Biochemist: The target is a thioredoxin domain-containing protein from Hymenobacter, possibly just one domain of it. Its sequence is: MKIIDTNDEGLRTLIHDYPRVLAKFTSSNCPICELLAPPFERFALDTTYQTTAFLRLDASENPVARKMMDTKVAPFFVSYCRGQLVECDTLRTEEEVLQMLRQLQGCTDTAAVPV

The starting binder is a nanobody, numbered sequentially rather than by an antibody scheme: QVQLQESGGGLVAAGGSLRLSCAASGNVDNILDRGWYRQAPGKERELVASIEILGFAYYADSVKGRFTISRDNAKNTVYLAMASLKPEDTAVYYCAAKVGRLRGEIDDGVRALAYWGQGTQVTVSS

Co-folded model of the target and the binder:
């Protein structure tokens, strides 16, 4: 599936349109963001992940994303399963992205808060 | 470790309002969402409302239109504004935080990373 360039408003909608969503938040002048762009695109085109939407957001153009990035370092990744946030972290390597993506593929429901 | 402290519960007449607060302290950087759960006597604990780090809020059908979750990130605090209260809203209300998995951990998802407050009683008289 082609990477979807989106924004704060689009993200709110897209997390409900797909069974699984992996979103990458980038900033300007970010060498690691550039390093991870080819593997992110490669994963998006891999048929293993054909039901996962791969989103890209520029934190500088998106108020919610920018506010979140004030306390985080780009590239910041978040994953959603059926509209529910599953995992988020700053990732620096292709292997770290793959680990988050593999965890996302195993989702059937949002992890329950223990009672 | 995340510590959660609830406040704002009490006794209120039907149709009244309350505001619950939940302050978080400790390692708050990995919190994915915070929410309110409630447990009435003889019932299972249920989600009331949650708000995640991107600001998306989620509500149980039974409280939509009456309850509003909000947050103050500077204080690491979430609030539950409860309006048009009904006797069936009577329960112990718990604040909970879901925390993201640390890389390298092998676990069954994120459910093992939840933290809970002690609970605050809300009683709605008829």
């Amino acid at each position: 599936m082609k990477i979807i360039d989106t924004n704060d408003e689009g993200l709110r909608t897209l997390i409900h349109d797909y069974p699984r969503v992996l979103a990458k938040f980038t900033s300007s002048n970010c060498p690691i963001c550039e390093l991870l762009a080819p593997p992110f695109e490669r994963f998006a085109l891999d048929t293993t992940y054909q039901t996962t939407a791969f989103l890209r957001l520029d934190a500088s153009e998106n108020p919610v994303a920018r506010k979140m990035m004030d306390t985080k370092v780009a590239p910041f990744f978040v994953s959603y399963c059926r509209g529910q946030l599953v995992e988020c972290d700053t990732l620096r390597t292709e292997e770290e992205v793959l680990q988050m993506l593999r965890q996302l593929q195993g989702c059937t429901d949002t992890a329950a808060v223990p009672v | 470790q995340v510590q959660l402290q609830e406040s704002g519960g009490g006794l209120v007449a039907a149709g009244g309002s309350l505001r619950l607060s939940c302050a978080a302290s400790g390692n708050v950087d990995n919190i994915l969402d915070r929410g309110w759960y409630r447990q009435a006597p003889g019932k299972e604990r249920e989600l009331v409302a949650s708000i995640e780090i991107l600001g998306f809020a989620y509500y149980a059908d039974s409280v939509k239109g009456r309850f509003t979750i909000s947050r103050d990130n500077a204080k690491n605090t979430v609030y539950l504004a409860m309006a048009s209260l009904k006797p069936e809203d009577t329960a112990v209300y718990y604040c909970a935080a879901k925390v993201g998995r640390l890389r390298g951990e092998i676990d069954d998802g994120v459910r093992a990373l939840a933290y809970w407050g002690q609970g605050t009683q809300v009683t709605v008289s008829s």

Where does it sit?

Structural biologist: Every structure and binding effect here is inferred by computation, not measured. The nanobody lies across the target's strands around Tyr80 and Leu85 to Thr90, and reaches the neighbouring helices and the C-terminal tail. It is our initial running best, the design against which a trial is judged.

Biochemist: The first trial makes Phe56Leu and Tyr58Val in CDR2, and Ala114Val in CDR3. The binder's Phe56 rests against the target's Leu11, Arg12, Ile15 and Tyr80. Its Tyr58 hydrogen-bonds to the backbone of target Gly83, and its Ala114 meets target Val113 and Pro114. How do these mutations alter recognition?

Structural biologist: Predicted recognition worsens greatly, and the binder can no longer be placed reliably. Shrinking both aromatic side chains probably costs packing and a hydrogen bond, but the mutations' effects can't be separated.

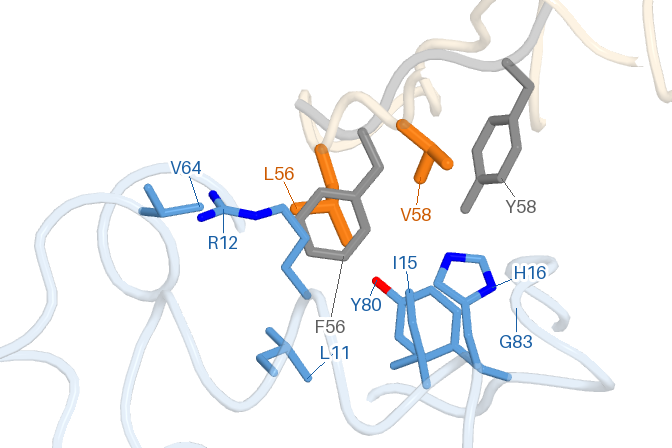
Phe56Leu and Tyr58Val near target Leu11, Ile15, Tyr80 and Gly83, with old side chains gray, new ones orange and target residues blue. Here and below, any dashes link polar atoms that lie close in one sampled model; a bond that most other predictions lack is treated as absent in the text.

Biochemist: Say we engineer Asp29Asn and Leu32Thr into CDR1, where Asp29 grazes target Lys72 and Leu32 lies against target Leu85 and Glu87. Gain, loss, or no real change in binding?

Structural biologist: A large predicted loss, with no dependable model of the complex. Threonine is shorter and more polar than leucine, so it may cover that strand poorly, though Asp29Asn could contribute.

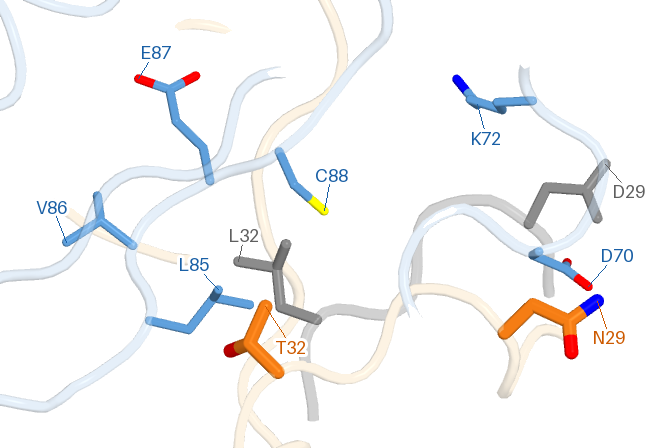
Leu32Thr and Asp29Asn beside target Lys72, Leu85, Glu87 and Cys88.

Biochemist: Assume Glu52Asp, Ile53Pro and Phe56Leu go into CDR2. Glu52 touches and hydrogen-bonds to target Tyr80, Ile53 contacts target Leu85 and Cys88, and Phe56 spans the target's Leu11 helix and Tyr80. Is binding predicted to drop?

Structural biologist: Yes, it's predicted to drop steeply, and no clear binding arrangement emerges. Proline may distort the loop by restricting its backbone, while leucine gives up the broad face of the ring.

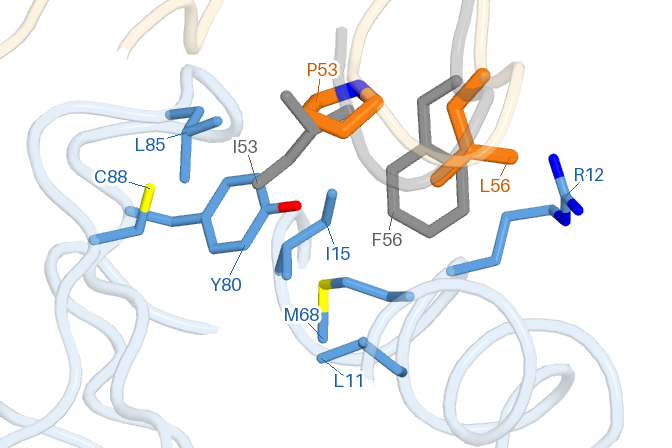
Phe56Leu and Ile53Pro, laid onto the earlier design's pose, near target Leu11, Ile15, Tyr80, Leu85 and Cys88.

Biochemist: Next, Tyr58Arg replaces the tyrosine that bonds to target Gly83, and Asp108Leu replaces a CDR3 residue with no lasting target contact. Keep or toss, binding-wise?

Structural biologist: Keep; predicted binding improves, and both mutations enter the running best. Arg58 lies against target Gln84, while Leu108 finds no regular partner. Arginine's long, flexible chain may suit this polar spot, but the contacts don't clearly explain the gain.

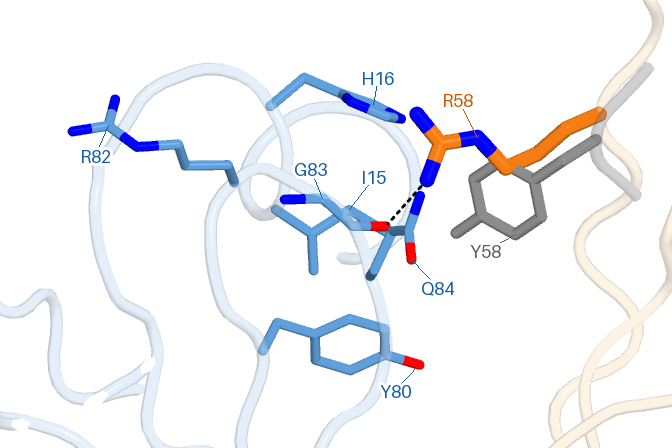
Tyr58Arg beside target Tyr80, Arg82, Gly83 and Gln84.

Biochemist: Now Lys98Arg and Ile106Arg, in CDR3. In the running best, Lys98 only brushes target Gln84, and Ile106 has no consistent contact. What happens to recognition?

Structural biologist: It's predicted to improve, so both are carried forward. Arg98 hydrogen-bonds to the backbone of target Leu85 and leans on target Pro114. Arg106 forms salt bridges with target Glu87 and Asp89, and meets target Gln103 through packing and a backbone hydrogen bond. The binder's framework Arg45 also picks up target Val113. Matching an acidic patch with a positive charge is a plausible reason, though either mutation could be responsible.

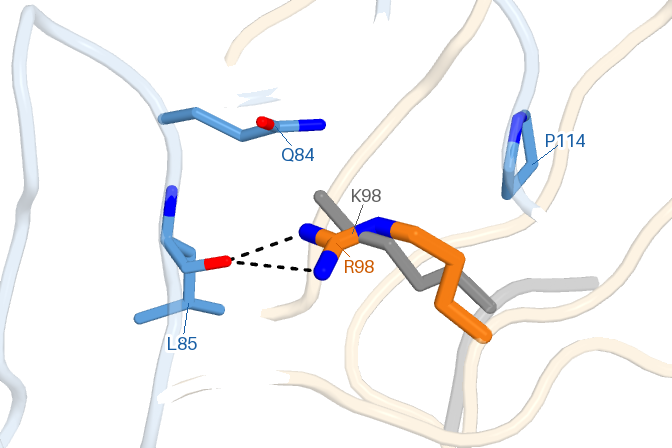
Lys98Arg with target Gln84, Leu85 and Pro114.

Biochemist: Say we make Arg58Tyr and Arg106Phe. Arg58 now just skims target Gln84, while Arg106 pairs with target Glu87 and Asp89. Gain, loss, or no real change?

Structural biologist: A loss in predicted binding. Tyr58 recovers its bond to target Gly83, but Phe106 only grazes target Gln103, and binder Arg45 leaves the tail. A neutral ring can't replace salt bridges, which probably matters, although position 58 changes too.

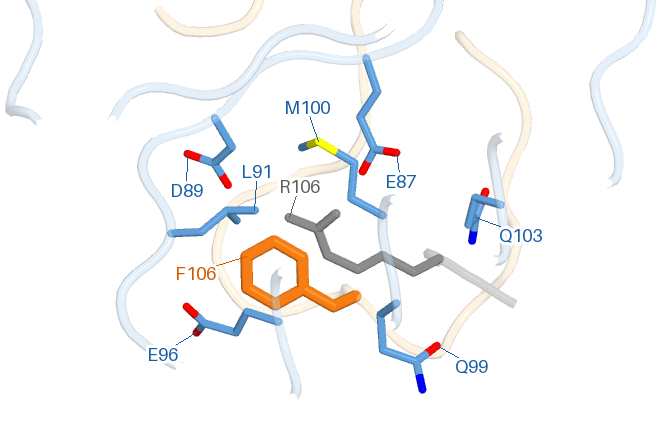
Arg106Phe near target Glu87, Asp89 and Gln103.

Biochemist: Suppose Leu32Val, Asp107Gly and Val110Leu are introduced. Leu32 covers target Leu85, Glu87 and Cys88. In CDR3, Asp107 lightly touches target Gln103, and Val110 has no stable contact at this point. Is binding expected to fall?

Structural biologist: Yes, it's expected to fall a long way. Val32 retains only target Leu85, Gly107 has no partner, and binder Arg98 loses target Pro114. Leu110 does reach target Val86 and Gln103, and binder Arg101 settles against target Glu87. Those additions seem too little to offset reduced coverage at 32, or perhaps a loop loosened by glycine.

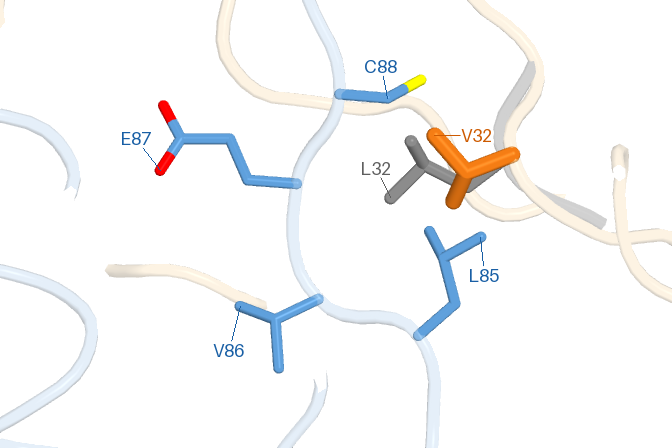
Leu32Val beside target Leu85, Val86, Glu87 and Cys88.

Biochemist: Leu32Pro changes that same leucine, and Arg98Lys replaces the arginine linking target Leu85 and Pro114. Keep or toss the pair?

Structural biologist: Toss; predicted binding is far worse, and the binder's placement becomes uncertain. Earlier designs accommodate Lys98, so I suspect the proline more, as it shortens the side chain and constrains CDR1. This trial doesn't isolate it, though.

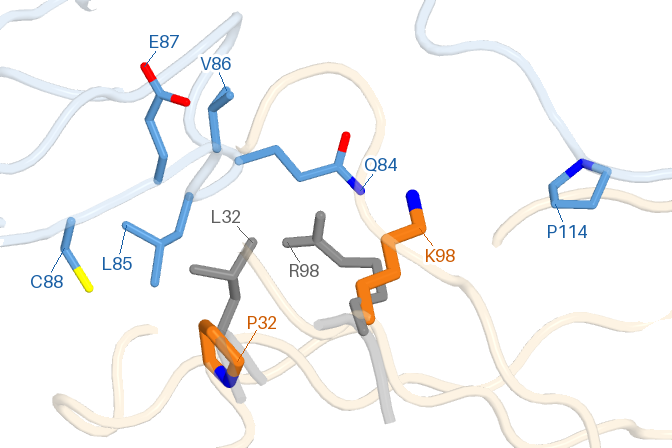
Leu32Pro and Arg98Lys near target Gln84, Leu85, Glu87 and Pro114.

Biochemist: How do Phe56Leu and Arg98Asn alter recognition? Here Phe56 sits on target Leu11, Arg12 and Ile15, and Arg98 still engages target Leu85 and Pro114.

Structural biologist: Modelled recognition worsens sharply, and the binder shifts. Leu56 keeps only target Arg12, while Asn98 turns to target Val113, touching it and bonding to its backbone. Binder Leu32 loses target Glu87, and binder Arg45 loses target Val113. Both replacements may be too small to span their predecessors' contacts.

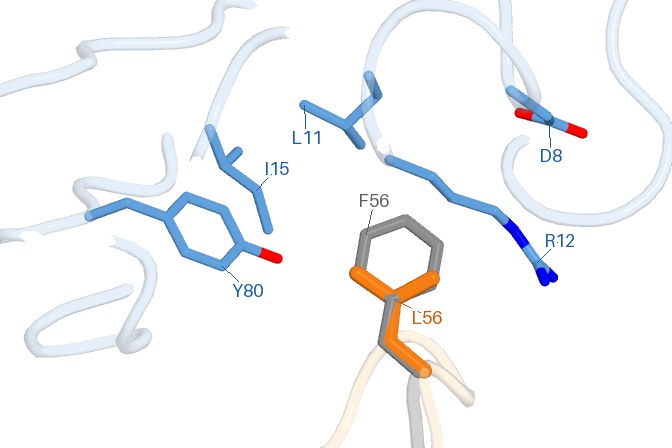
Phe56Leu with target Leu11, Arg12, Ile15 and Tyr80.

Biochemist: Say we engineer in Arg58Lys and Asp107Leu. The old residues make only glancing contact, with target Gln84 and Gln103 respectively. Gain, loss, or much the same?

Structural biologist: A large computed loss. Lys58 holds no lasting contact, and Leu107 just brushes target Glu87 and Cys88. The binder moves, and its Tyr37, Arg45 and Arg98 lose packing against the target's tail at Val113 or Pro114. Such faint original contacts don't explain so large an effect.

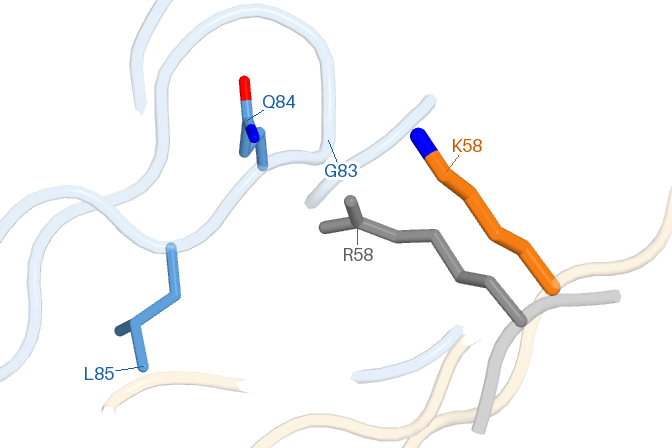
Arg58Lys near target Gly83, Gln84 and Leu85.

Biochemist: Assume Glu52Asp, Ile53Val and Arg111Pro are introduced. Glu52 hydrogen-bonds to target Tyr80 and lies against it and Leu85. Ile53 contacts target Phe76 and Leu85, and Arg111, in CDR3, has no regular partner. Is binding predicted to drop?

Structural biologist: No, it's predicted to rise, and all three join the running best. Asp52 preserves the glutamate's contacts, Val53 lightly touches target Met68, Leu85 and Cys88, and Pro111 makes no firm contact. Binder Leu54 trades target Phe25 for Val78, and binder Arg101 loses a salt bridge to target Glu87. Meanwhile, target Val115 gains a backbone-to-backbone hydrogen bond with binder Ala112 and packing from binder Leu113. Proline may shape CDR3 to receive the tail, but the CDR2 mutations could share the credit.

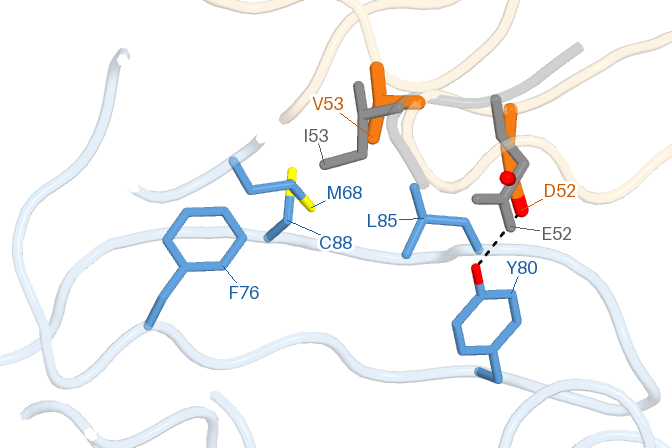
Glu52Asp and Ile53Val among target Met68, Phe76, Tyr80, Leu85 and Cys88.

Biochemist: Take Asp33Ser, Asp52Glu and Leu113Ile. Asp33, in CDR1, skims target Gln84, Asp52 bonds to target Tyr80, and Leu113 rests on target Val115. Keep or toss?

Structural biologist: Toss; computed binding is much worse, with no trustworthy complex to inspect. Glu52 is tolerated in earlier designs, so its length alone is an unconvincing cause. It may fit the altered CDR2 less well, or the other mutations may disturb CDR1 or the pairing with the tail.

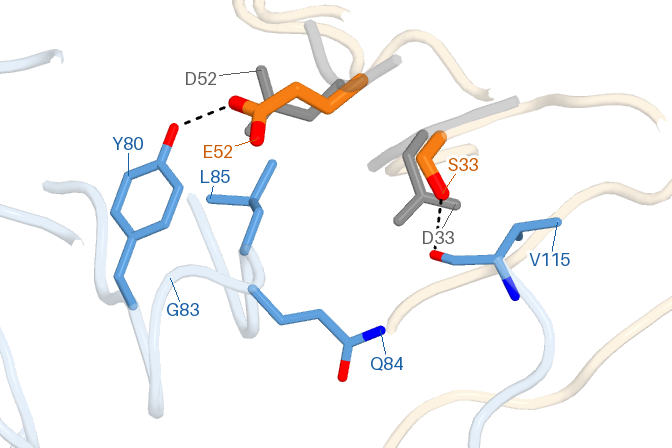
Asp52Glu and Asp33Ser near target Tyr80, Gln84 and Leu85.

Biochemist: What do Asp52Ser and Phe56Leu do to recognition? Asp52 contacts target Tyr80 and Leu85, and Phe56 contacts target Leu11, Arg12, Ile15 and Tyr80.

Structural biologist: It's predicted to worsen severely, leaving the binder without a well-defined position. Both old side chains meet target Tyr80, so shrinking them together may leave that area poorly filled.

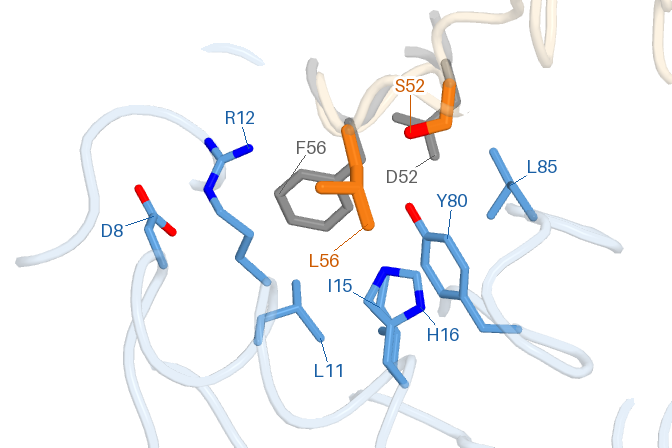
Phe56Leu and Asp52Ser, superimposed on the earlier design's pose, near target Leu11, Ile15, Tyr80 and Leu85.

Biochemist: Say we introduce Leu32Phe and Arg103Thr. Leu32 lies on target Leu85 and Glu87. Arg103, in CDR3, forms salt bridges with target Asp89 and Glu96 and hydrogen-bonds to the backbone of target Thr90. Gain, loss, or no real change?

Structural biologist: A heavy predicted loss. Phe32 packs against target Leu85 and Cys88, but Thr103 has no persistent contact. The binder shifts, its Arg106 loses packing with target Gln103, and its Ala112 and Leu113 release target Val115. Removing the charged anchor is a likely cause, though the bulkier ring may also displace the binder.

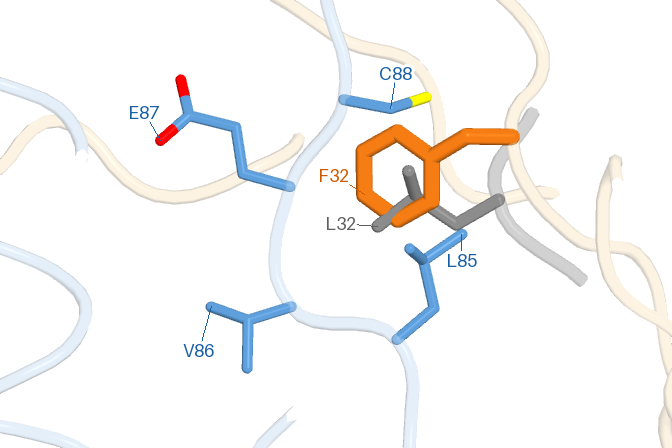
Leu32Phe beside target Leu85, Val86, Glu87 and Cys88.

Biochemist: Suppose Asp52Gly and Phe56Met replace the aspartate bonded to target Tyr80 and the ring lying between that tyrosine and the target's Leu11 helix. Is binding predicted to drop?

Structural biologist: Yes, the predicted drop is large, and no reliable arrangement is found. Glycine removes the hydrogen-bonding side chain, and flexible methionine may be a poor substitute for a flat ring despite being hydrophobic.

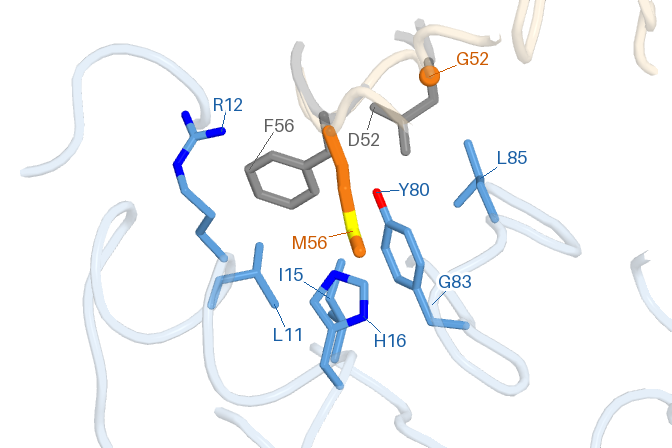
Phe56Met and Asp52Gly, laid onto the earlier design's pose, near target Leu11, Arg12, Ile15, Tyr80 and Leu85.

Biochemist: Which design is best overall?

Structural biologist: The one carrying Glu52Asp, Ile53Val, Tyr58Arg, Lys98Arg, Ile106Arg, Asp108Leu and Arg111Pro. It's predicted to bind far better than the starting nanobody, with a confidently modelled interface. Its sequence is: QVQLQESGGGLVAAGGSLRLSCAASGNVDNILDRGWYRQAPGKERELVASIDVLGFARYADSVKGRFTISRDNAKNTVYLAMASLKPEDTAVYYCAARVGRLRGERDLGVPALAYWGQGTQVTVSS

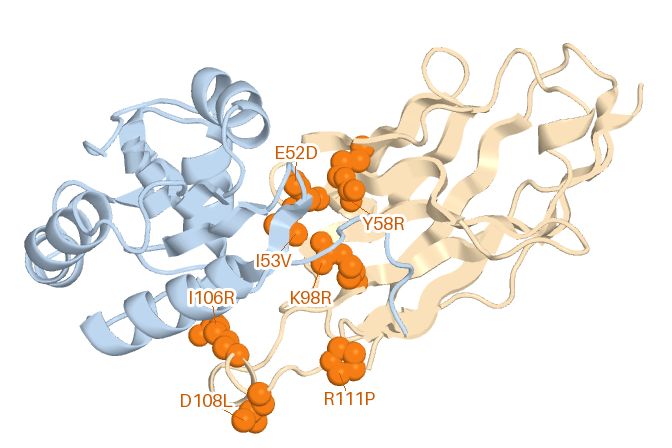
The whole final complex, with the target pale blue, the binder pale orange and side chains that differ from the start as orange spheres.

Biochemist: So what does this target want from a binder?

Structural biologist: The predictions favor a hydrophobic centre with arginines alongside. Binder Leu32 covers target Leu85 and Glu87, binder Leu54 meets target Val64, Met68 and Val78, and binder Phe56 spans the target's Leu11 helix and Tyr80. An acidic residue at binder position 52, aspartate in the best design, hydrogen-bonds to that tyrosine.

In CDR3, they favor Arg103 and Arg106 facing the target's acidic Glu87, Asp89 and Glu96, and Arg98 reaching the backbone of target Leu85, with CDR2's Arg58 nearby on target Gln84. The target's tail is held by the binder's aromatic Tyr37 and Trp116, and by packing and backbone pairing from binder residues 112 to 114, just after Pro111.

They argue against replacing binder Leu32 or Phe56, removing the charge at 103 or 106, cutting 52 down to serine or glycine, or putting proline at 32 or 53. Even lightly engaged positions such as 58 and 107 aren't necessarily free to change. Since every trial combines mutations, each of these preferences remains an inference.